# Minibinder mutations against a HAMP domain-containing histidine kinase

The target is a HAMP domain-containing histidine kinase from Bacteroidota, possibly a single domain of it.

Target sequence: MIEALSLSVSASMPLSGISLQSFIDHLLYHPLAESLRRSDSQVVNEIPAEFSLRKDEAKIFPVIKELLTVVLMNARKGNITVRAEKFRDIMILEIEDCNNYNGYALDYSLRSLESLARLAGGHISAKGQQQLVSTVSFSFPTA

Starting binder sequence: SADEAIAEAEALGLPPSFMKTAIRQGRKNAEEEGGGDPDAVLEEAKGETEAEVAERLAHPEELTGMEKRMYDVRLWLLVKRRQRQEAAEAQ

Structure prediction before any mutation:
Amino acid sequence: MIEALSLSVSASMPLSGISLQSFIDHLLYHPLAESLRRSDSQVVNEIPAEFSLRKDEAKIFPVIKELLTVVLMNARKGNITVRAEKFRDIMILEIEDCNNYNGYALDYSLRSLESLARLAGGHISAKGQQQLVSTVSFSFPTA
Amino acid sequence: SADEAIAEAEALGLPPSFMKTAIRQGRKNAEEEGGGDPDAVLEEAKGETEAEVAERLAHPEELTGMEKRMYDVRLWLLVKRRQRQEAAEAQ
Repeated sequence: MIEALSLSVSASMPLSGISLQSFIDHLLYHPLAESLRRSDSQVVNEIPAEFSLRKDEAKIFPVIKELLTVVLMNARKGNITVRAEKFRDIMILEIEDCNNYNGYALDYSLRSLESLARLAGGHISAKGQQQLVSTVSFSFPTA
Repeated sequence: SADEAIAEAEALGLPPSFMKTAIRQGRKNAEEEGGGDPDAVLEEAKGETEAEVAERLAHPEELTGMEKRMYDVRLWLLVKRRQRQEAAEAQ
């Protein structure tokens, strides 16, 4: 969970939404900056700026934070792209690493997040664990 | 069935996260609406084209919440199959 963003949302933001793109950028700039440096990875945030989450969808943000944390923790010289797609009222967040280092460790780490994702009403899946390109997906309902 | 829809997504190389999310919501909606069979709706939708399923979803007031989610599942599969075929033909 991003503490600064969470505090800002609860205290000062009467608006209906929080930019998903800005949230990811904040994670990469503050709490996950060390993970980026240690793994020597690069992340490109391709989430469209218009995608936002309502503040009553607050359960989603910790899942996204932990998901990105797990991906970076298991990366080495990762070439990572973060994308989002909305199909009707279900959001699909994808984190792709085109230089997959250890897909088995990634898959193992993702198992601990399944219950957190389920509590948020969503689901995490992964593919390409033994391929050069690995993809982790988190889908969840929105308003 | 829900298992068949998930298997279809996997055969297309797609992560099943969308399918499982939509199916879970459809089952929850069926319970809140006093029942219904999500698998039966998926079976009925198998013979429909992408355009036919999209048309049903364009009139959501004529659908239960469970039906909307099951048509979401079907539409997503049809759209992703078409997109995959288009990408292969462009190469």

All structures and binding effects here are computed, not measured.

## Round 1: A22->K and R74->G

Binder A22, in helix 2, grazes target I90, while binder R74, in helix 5, has no consistent partner. We try A22->K with R74->G, and predicted binding drops far below that of the starting design, our first baseline.

No reliable complex is predicted. Lysine may crowd the interface, or glycine may loosen helix 5, but the pair cannot tell us which.

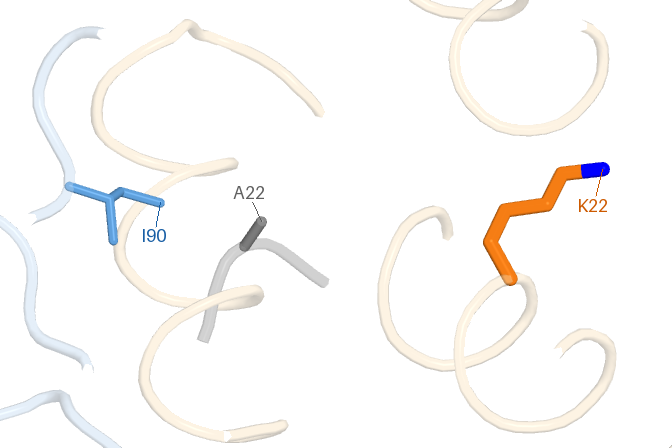
A22->K near target I90, overlaid on the baseline pose, with the old side chain gray, the new one orange and target residues blue. Here and below, any dashes link polar atoms that lie close in one sampled model; the discussion ignores those that don't recur across predictions.

## Round 2: T21->S and R69->I

Binder T21 rests against target I90 and F140 and hydrogen-bonds to the backbone of S139. Binder R69 forms a salt bridge with target D89 and also touches I90. If we introduce T21->S and R69->I, we see much looser modelled binding.

The binder's placement becomes uncertain. Serine lacks threonine's methyl group and isoleucine cannot form a salt bridge, so either loss could matter.

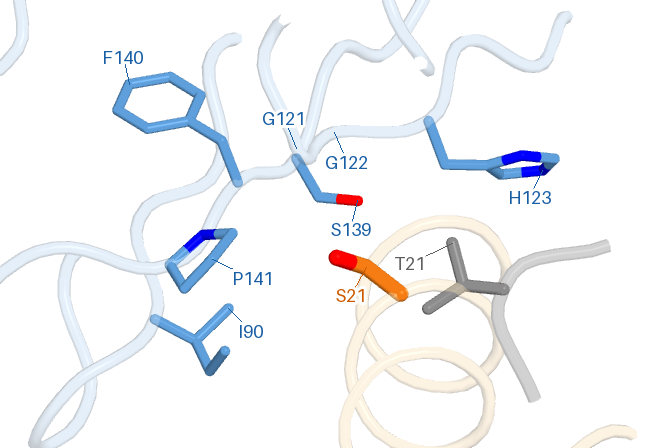
T21->S with target I90, H123, S139 and F140.

## Round 3: G13->Y, P16->S, S17->T and W76->F

The backbone of binder G13 hydrogen-bonds to target K127, and binder P16 lies against target S125. Binder S17 touches target H123 and S137 and hydrogen-bonds to S139, while binder W76 meets target F87. Predicted binding after G13->Y, P16->S, S17->T and W76->F is far worse than the baseline's.

With four contact positions changed and no dependable structure, the cause remains open.

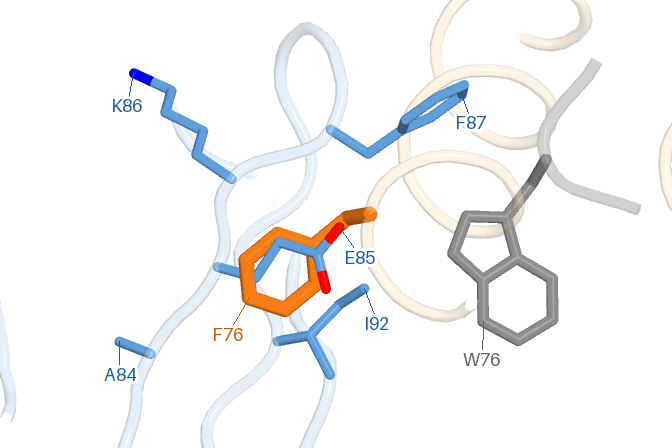
W76->F overlaid on the baseline pose, near target E85, F87 and I92.

## Round 4: L57->Q

Binder L57, in helix 4, leans on target R88. Should L57->Q be adopted, the target is expected to be held much more weakly.

No clear binding arrangement emerges. Leucine can cover the hydrocarbon stem of an arginine, and polar glutamine may do this poorly or unsettle the binder's own packing.

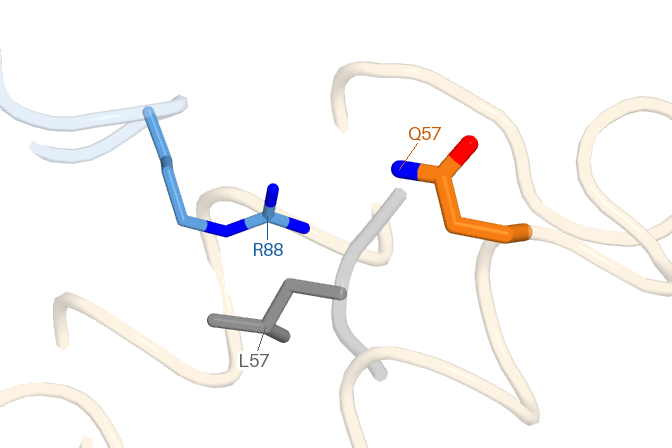
L57->Q beside target R88, overlaid on the baseline pose.

## Round 5: K20->L

Binder K20, in helix 2, lies against target H123. A check of K20->L flags predicted affinity as sharply down.

The variant cannot be placed reliably. A branched, purely hydrophobic side chain may be a poor partner for this histidine.

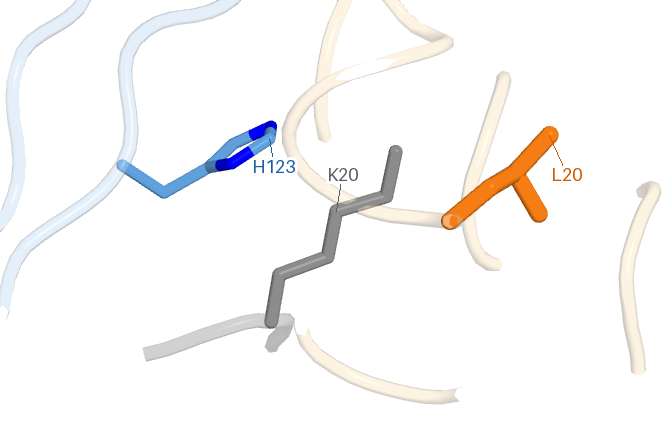
K20->L beside target H123, overlaid on the baseline pose.

## Round 6: G13->Y, F18->Y, T21->S and K80->S

Binder F18 sits against target F87, I90 and I92, with a backbone hydrogen bond to S139. Binder G13 and T21 hydrogen-bond to target K127 and S139 respectively, and binder K80 forms a salt bridge with target E85. We try G13->Y, F18->Y, T21->S and K80->S, and computed binding falls steeply.

There is no trustworthy complex to inspect. G13->Y and T21->S each appear in an earlier weak variant, but neither is tested alone.

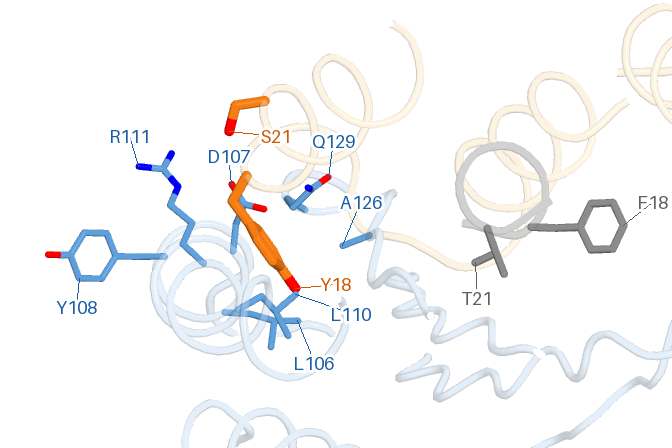
F18->Y and T21->S overlaid on the baseline pose, with target L106, Y108, L110 and R111.

## Round 7: F18->K

Binder F18, which covers target F87, I90 and I92, now changes alone. If we introduce F18->K, we see far looser predicted binding.

The bound geometry is unresolved. A likely reason is the cost of burying a charge against a hydrophobic patch, which cannot replace the water the charge gives up.

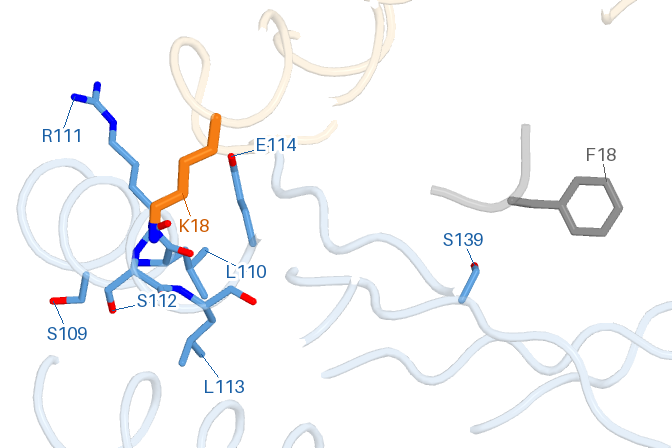
F18->K overlaid on the baseline pose, with target L110, L113, E114 and S139.

## Round 8: P15->W and K20->S

Binder P15, in the loop before helix 2, touches target S137, and binder K20 touches target H123. Modelled binding after P15->W and K20->S is much worse than the baseline's.

No convincing pose results. Tryptophan may be too bulky for the loop, or serine too short to cover the histidine.

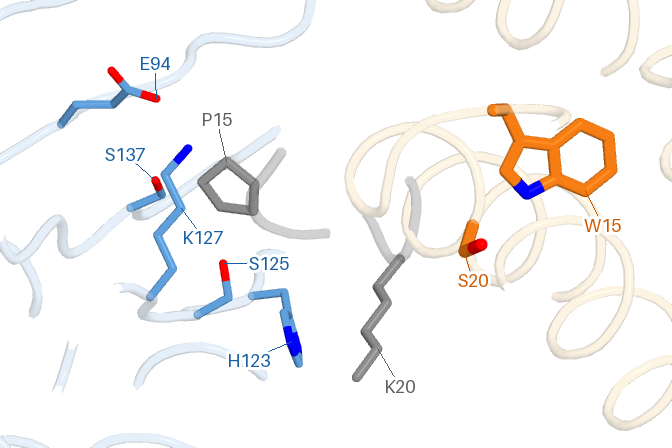
P15->W and K20->S overlaid on the baseline pose, near target E94, H123 and S137.

## Round 9: R24->D

Binder R24, in helix 2, presses against target R118, bringing two positive charges together. Should R24->D be adopted, the target is predicted to be held more tightly, and this variant becomes the baseline.

Binder D24 forms a salt bridge with target R118 and a hydrogen bond to H123. The gain probably comes from exchanging repulsion for favorable polar contacts.

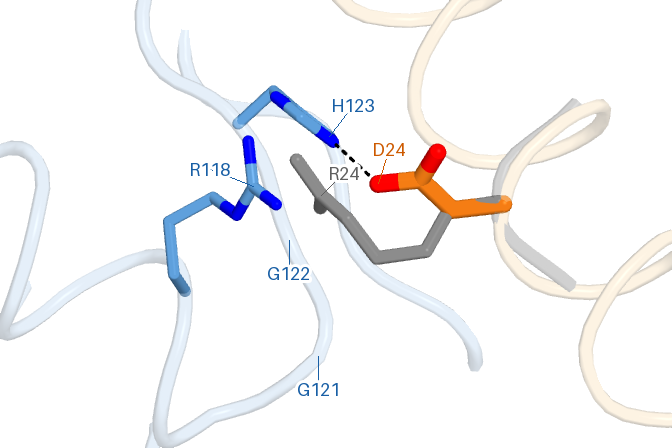
R24->D with target R118 and H123.

## Round 10: S17->Q and F18->R

Binder S17 now nestles against target H123 and I124 and hydrogen-bonds to S137, S139 and, through backbone, S125. Binder F18 still covers the hydrophobic patch. For S17->Q with F18->R, the computed affinity reads far lower.

The complex is too uncertain to assign contacts. Glutamine may not fit the serine's niche, and arginine brings the same charge that lysine brings in round 7.

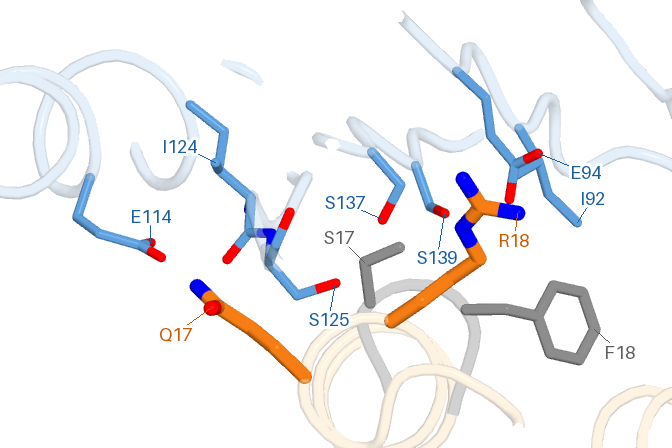
S17->Q and F18->R overlaid on the baseline pose, with target I92, S125, S137 and S139.

## Round 11: F18->T

The ring of binder F18 spans target F87, I90 and I92. We try F18->T, and predicted binding holds about steady, so the baseline keeps phenylalanine.

Binder T18 retains the contact with target I92 and the backbone bond to S139, and adds another hydrogen bond to S139. Binder S17 gains one to target S125, while binder G13, L75 and K80 lose their contacts with target K127, F87 and E85. The new bonds may offset those losses. An aromatic ring therefore seems optional here.

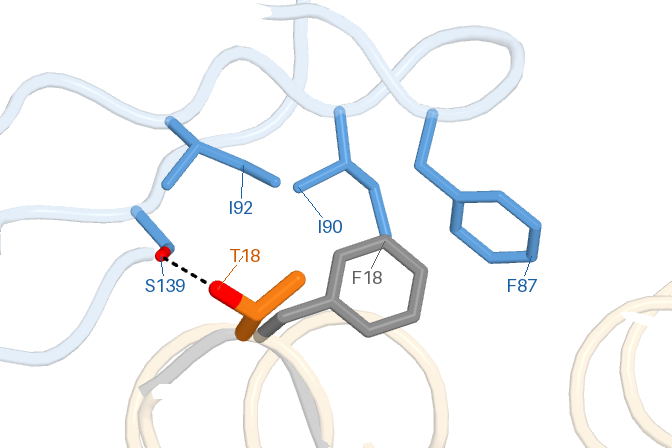
F18->T with target F87, I90, I92 and S139.

## Round 12: P16->L, T21->F, A22->V and Q25->E

In binder helix 2, P16 touches target S125, and binder T21 meets target I90, S139 and F140. Binder A22 brushes target I90, and binder Q25 rests on target P141. If we introduce P16->L, T21->F, A22->V and Q25->E, we see tighter modelled binding, and all four enter the baseline.

Binder F21 gives up threonine's hydrogen bond but lies against target I90, H123 and P141. Binder L16 and V22 make only light contact, and E25 makes none consistently. Nearby, binder P15 picks up target I92 and E94, and binder S17 adds packing against target S137. Broader packing may explain the gain, though no single mutation can take the credit.

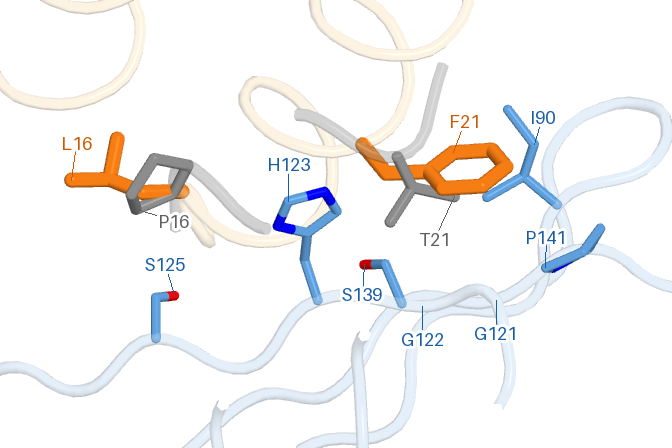
T21->F and P16->L with target I90, H123, S125 and P141.

## Round 13: K20->H

Binder K20 still lies alongside target H123. Predicted binding after K20->H is better than the baseline's, and the mutation is carried forward.

Binder H20 touches the same partner, and binder S17 loses a contact with target F138, so the contacts alone do not explain the gain. Perhaps a flat, polar ring fits against the target histidine better than lysine does, an advantage leucine would lack.

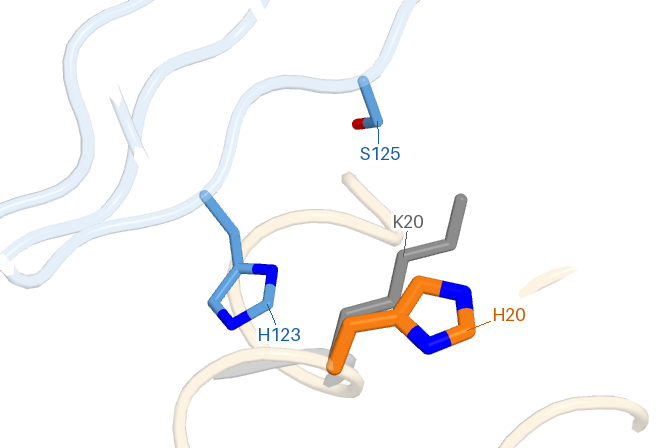
K20->H with target H123 and S125.

## Round 14: D72->S

Binder D72, in helix 5, touches target F87 and R88 and forms a salt bridge with R88, although it also sits near the negative D89. Should D72->S be adopted, the target is expected to be held more weakly, so aspartate stays.

Binder S72 only skims target F87 and R88. The salt bridge and packing seem to be worth more than relief from the neighboring like charge.

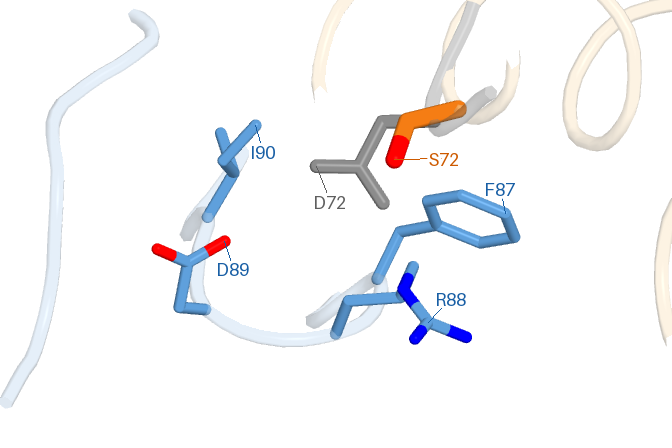
D72->S with target F87, R88 and D89.

## Round 15: H20->N and L75->I

Binder H20 contacts target H123, and binder L75 contacts target F87. Checking H20->N with L75->I shows predicted affinity sharply down.

The binder finds no well-defined position. Asparagine removes the ring, while isoleucine branches closer to the backbone and may fit helix 5 less well. Either could be responsible.

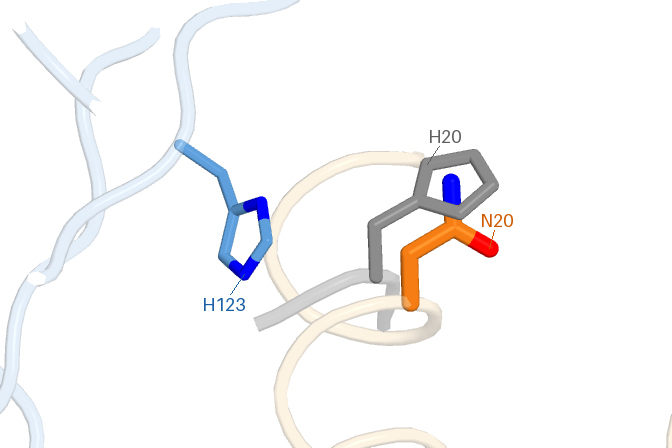
H20->N beside target H123.

## Round 16: S17->V, F21->L, D24->R and R69->F

Binder S17 hydrogen-bonds to target S125, S137 and S139, and binder F21 lies among target I90, G121, H123, F140 and P141. Binder D24 hydrogen-bonds to target H123, and binder R69 pairs with target D89. We try S17->V, F21->L, D24->R and R69->F, and modelled binding drops heavily.

No reliable structure shows why. Plausibly, losing a hydroxyl and a salt bridge adds to renewed repulsion from target R118.

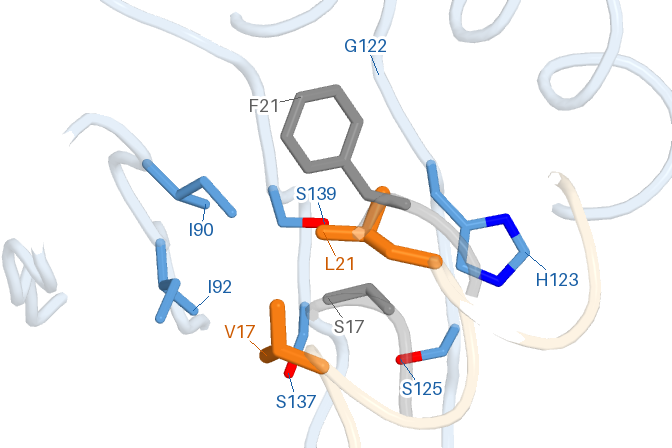
S17->V and F21->L with target I90, H123, S137 and S139.

## Round 17: F21->T and W76->F

Binder F21 occupies the surface around target H123 and P141, while binder W76 covers target F87 and I92. If we introduce F21->T and W76->F, we see tighter predicted binding, and both join the baseline.

The restored binder T21 hydrogen-bonds to the backbones of target H123 and S139 and touches S139, F140 and P141. Binder F76 keeps both of tryptophan's partners. Binder S17 gains packing against target F138 and S139, and binder V22 against target I90, while binder D72 loses its packing against target F87 and R88.

The smaller side chains may let helix 2 settle closer, though their effects are not separated. Notice that the gain in round 12 never establishes that phenylalanine itself helps at position 21.

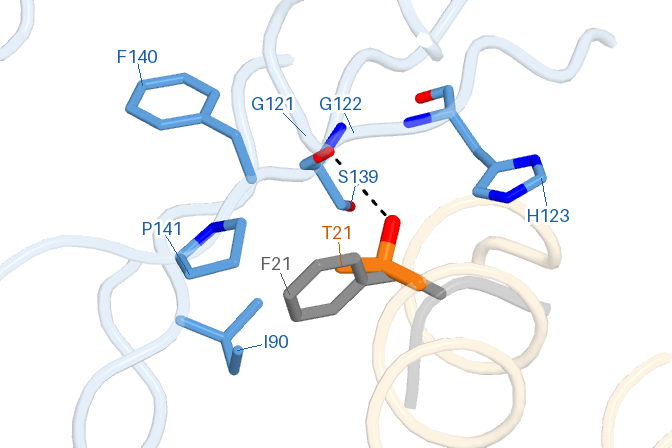
F21->T with target H123, S139, F140 and P141.

## Round 18: K80->R

Binder K80, in helix 5, forms a salt bridge with target E85. Computed binding after K80->R is far worse than the baseline's, so lysine stays.

Binder R80 keeps the salt bridge, but the pose shifts. Binder L16 loses a backbone hydrogen bond to target S125, and binder K68 moves away from the like charge of target R88. Arginine's larger head may demand a less favorable docking position, although these changes hardly account for so large a drop.

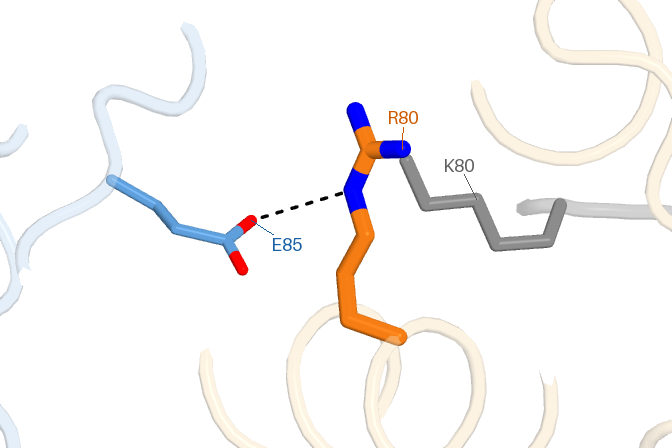
K80->R beside target E85, with the old binder overlaid on the new pose.

## The resulting design

The best design in the series is that of round 17, predicted to bind far better than the start and with a confidently modelled interface. It carries P16->L, K20->H, A22->V, R24->D, Q25->E and W76->F.

Final binder sequence: SADEAIAEAEALGLPLSFMHTVIDEGRKNAEEEGGGDPDAVLEEAKGETEAEVAERLAHPEELTGMEKRMYDVRLFLLVKRRQRQEAAEAQ

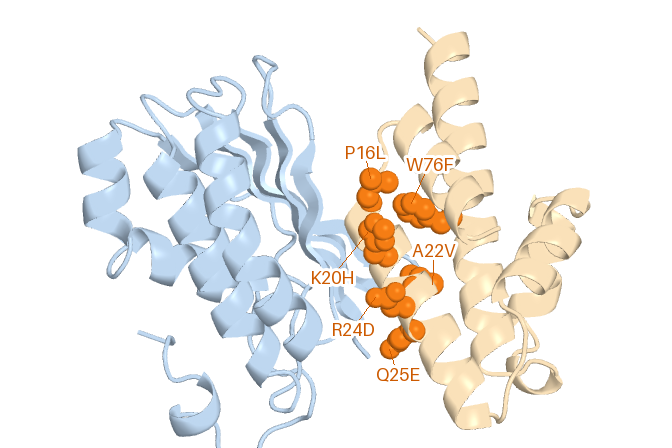
The whole final complex, with the target pale blue, the binder pale orange and side chains that differ from the start as orange spheres.

## What this target wants from a binder

The predictions favor a binder helix 2 that brings small hydroxyl side chains to the target's strands. Binder S17 bonds to target S125, S137 and S139, and binder T21 to the target backbone at H123 and S139. Binder position 18 accepts phenylalanine, which covers the hydrophobic patch, or threonine, which trades some packing for a hydrogen bond. Beside target H123, histidine is the best residue tried at binder position 20, and aspartate is preferred to arginine at 24.

Around target F87, the favored design supplies hydrophobic side chains from binder L75, F76 and V79, with binder L57 against target R88. Its R69, D72 and K80 complement the charges of target D89, R88 and E85 respectively.

The predictions argue against positive charge at binder positions 18 and 24, leucine at 20, glutamine at 57 and serine at 72. At position 80, keeping the charge is not enough, and lysine is strongly favored over arginine.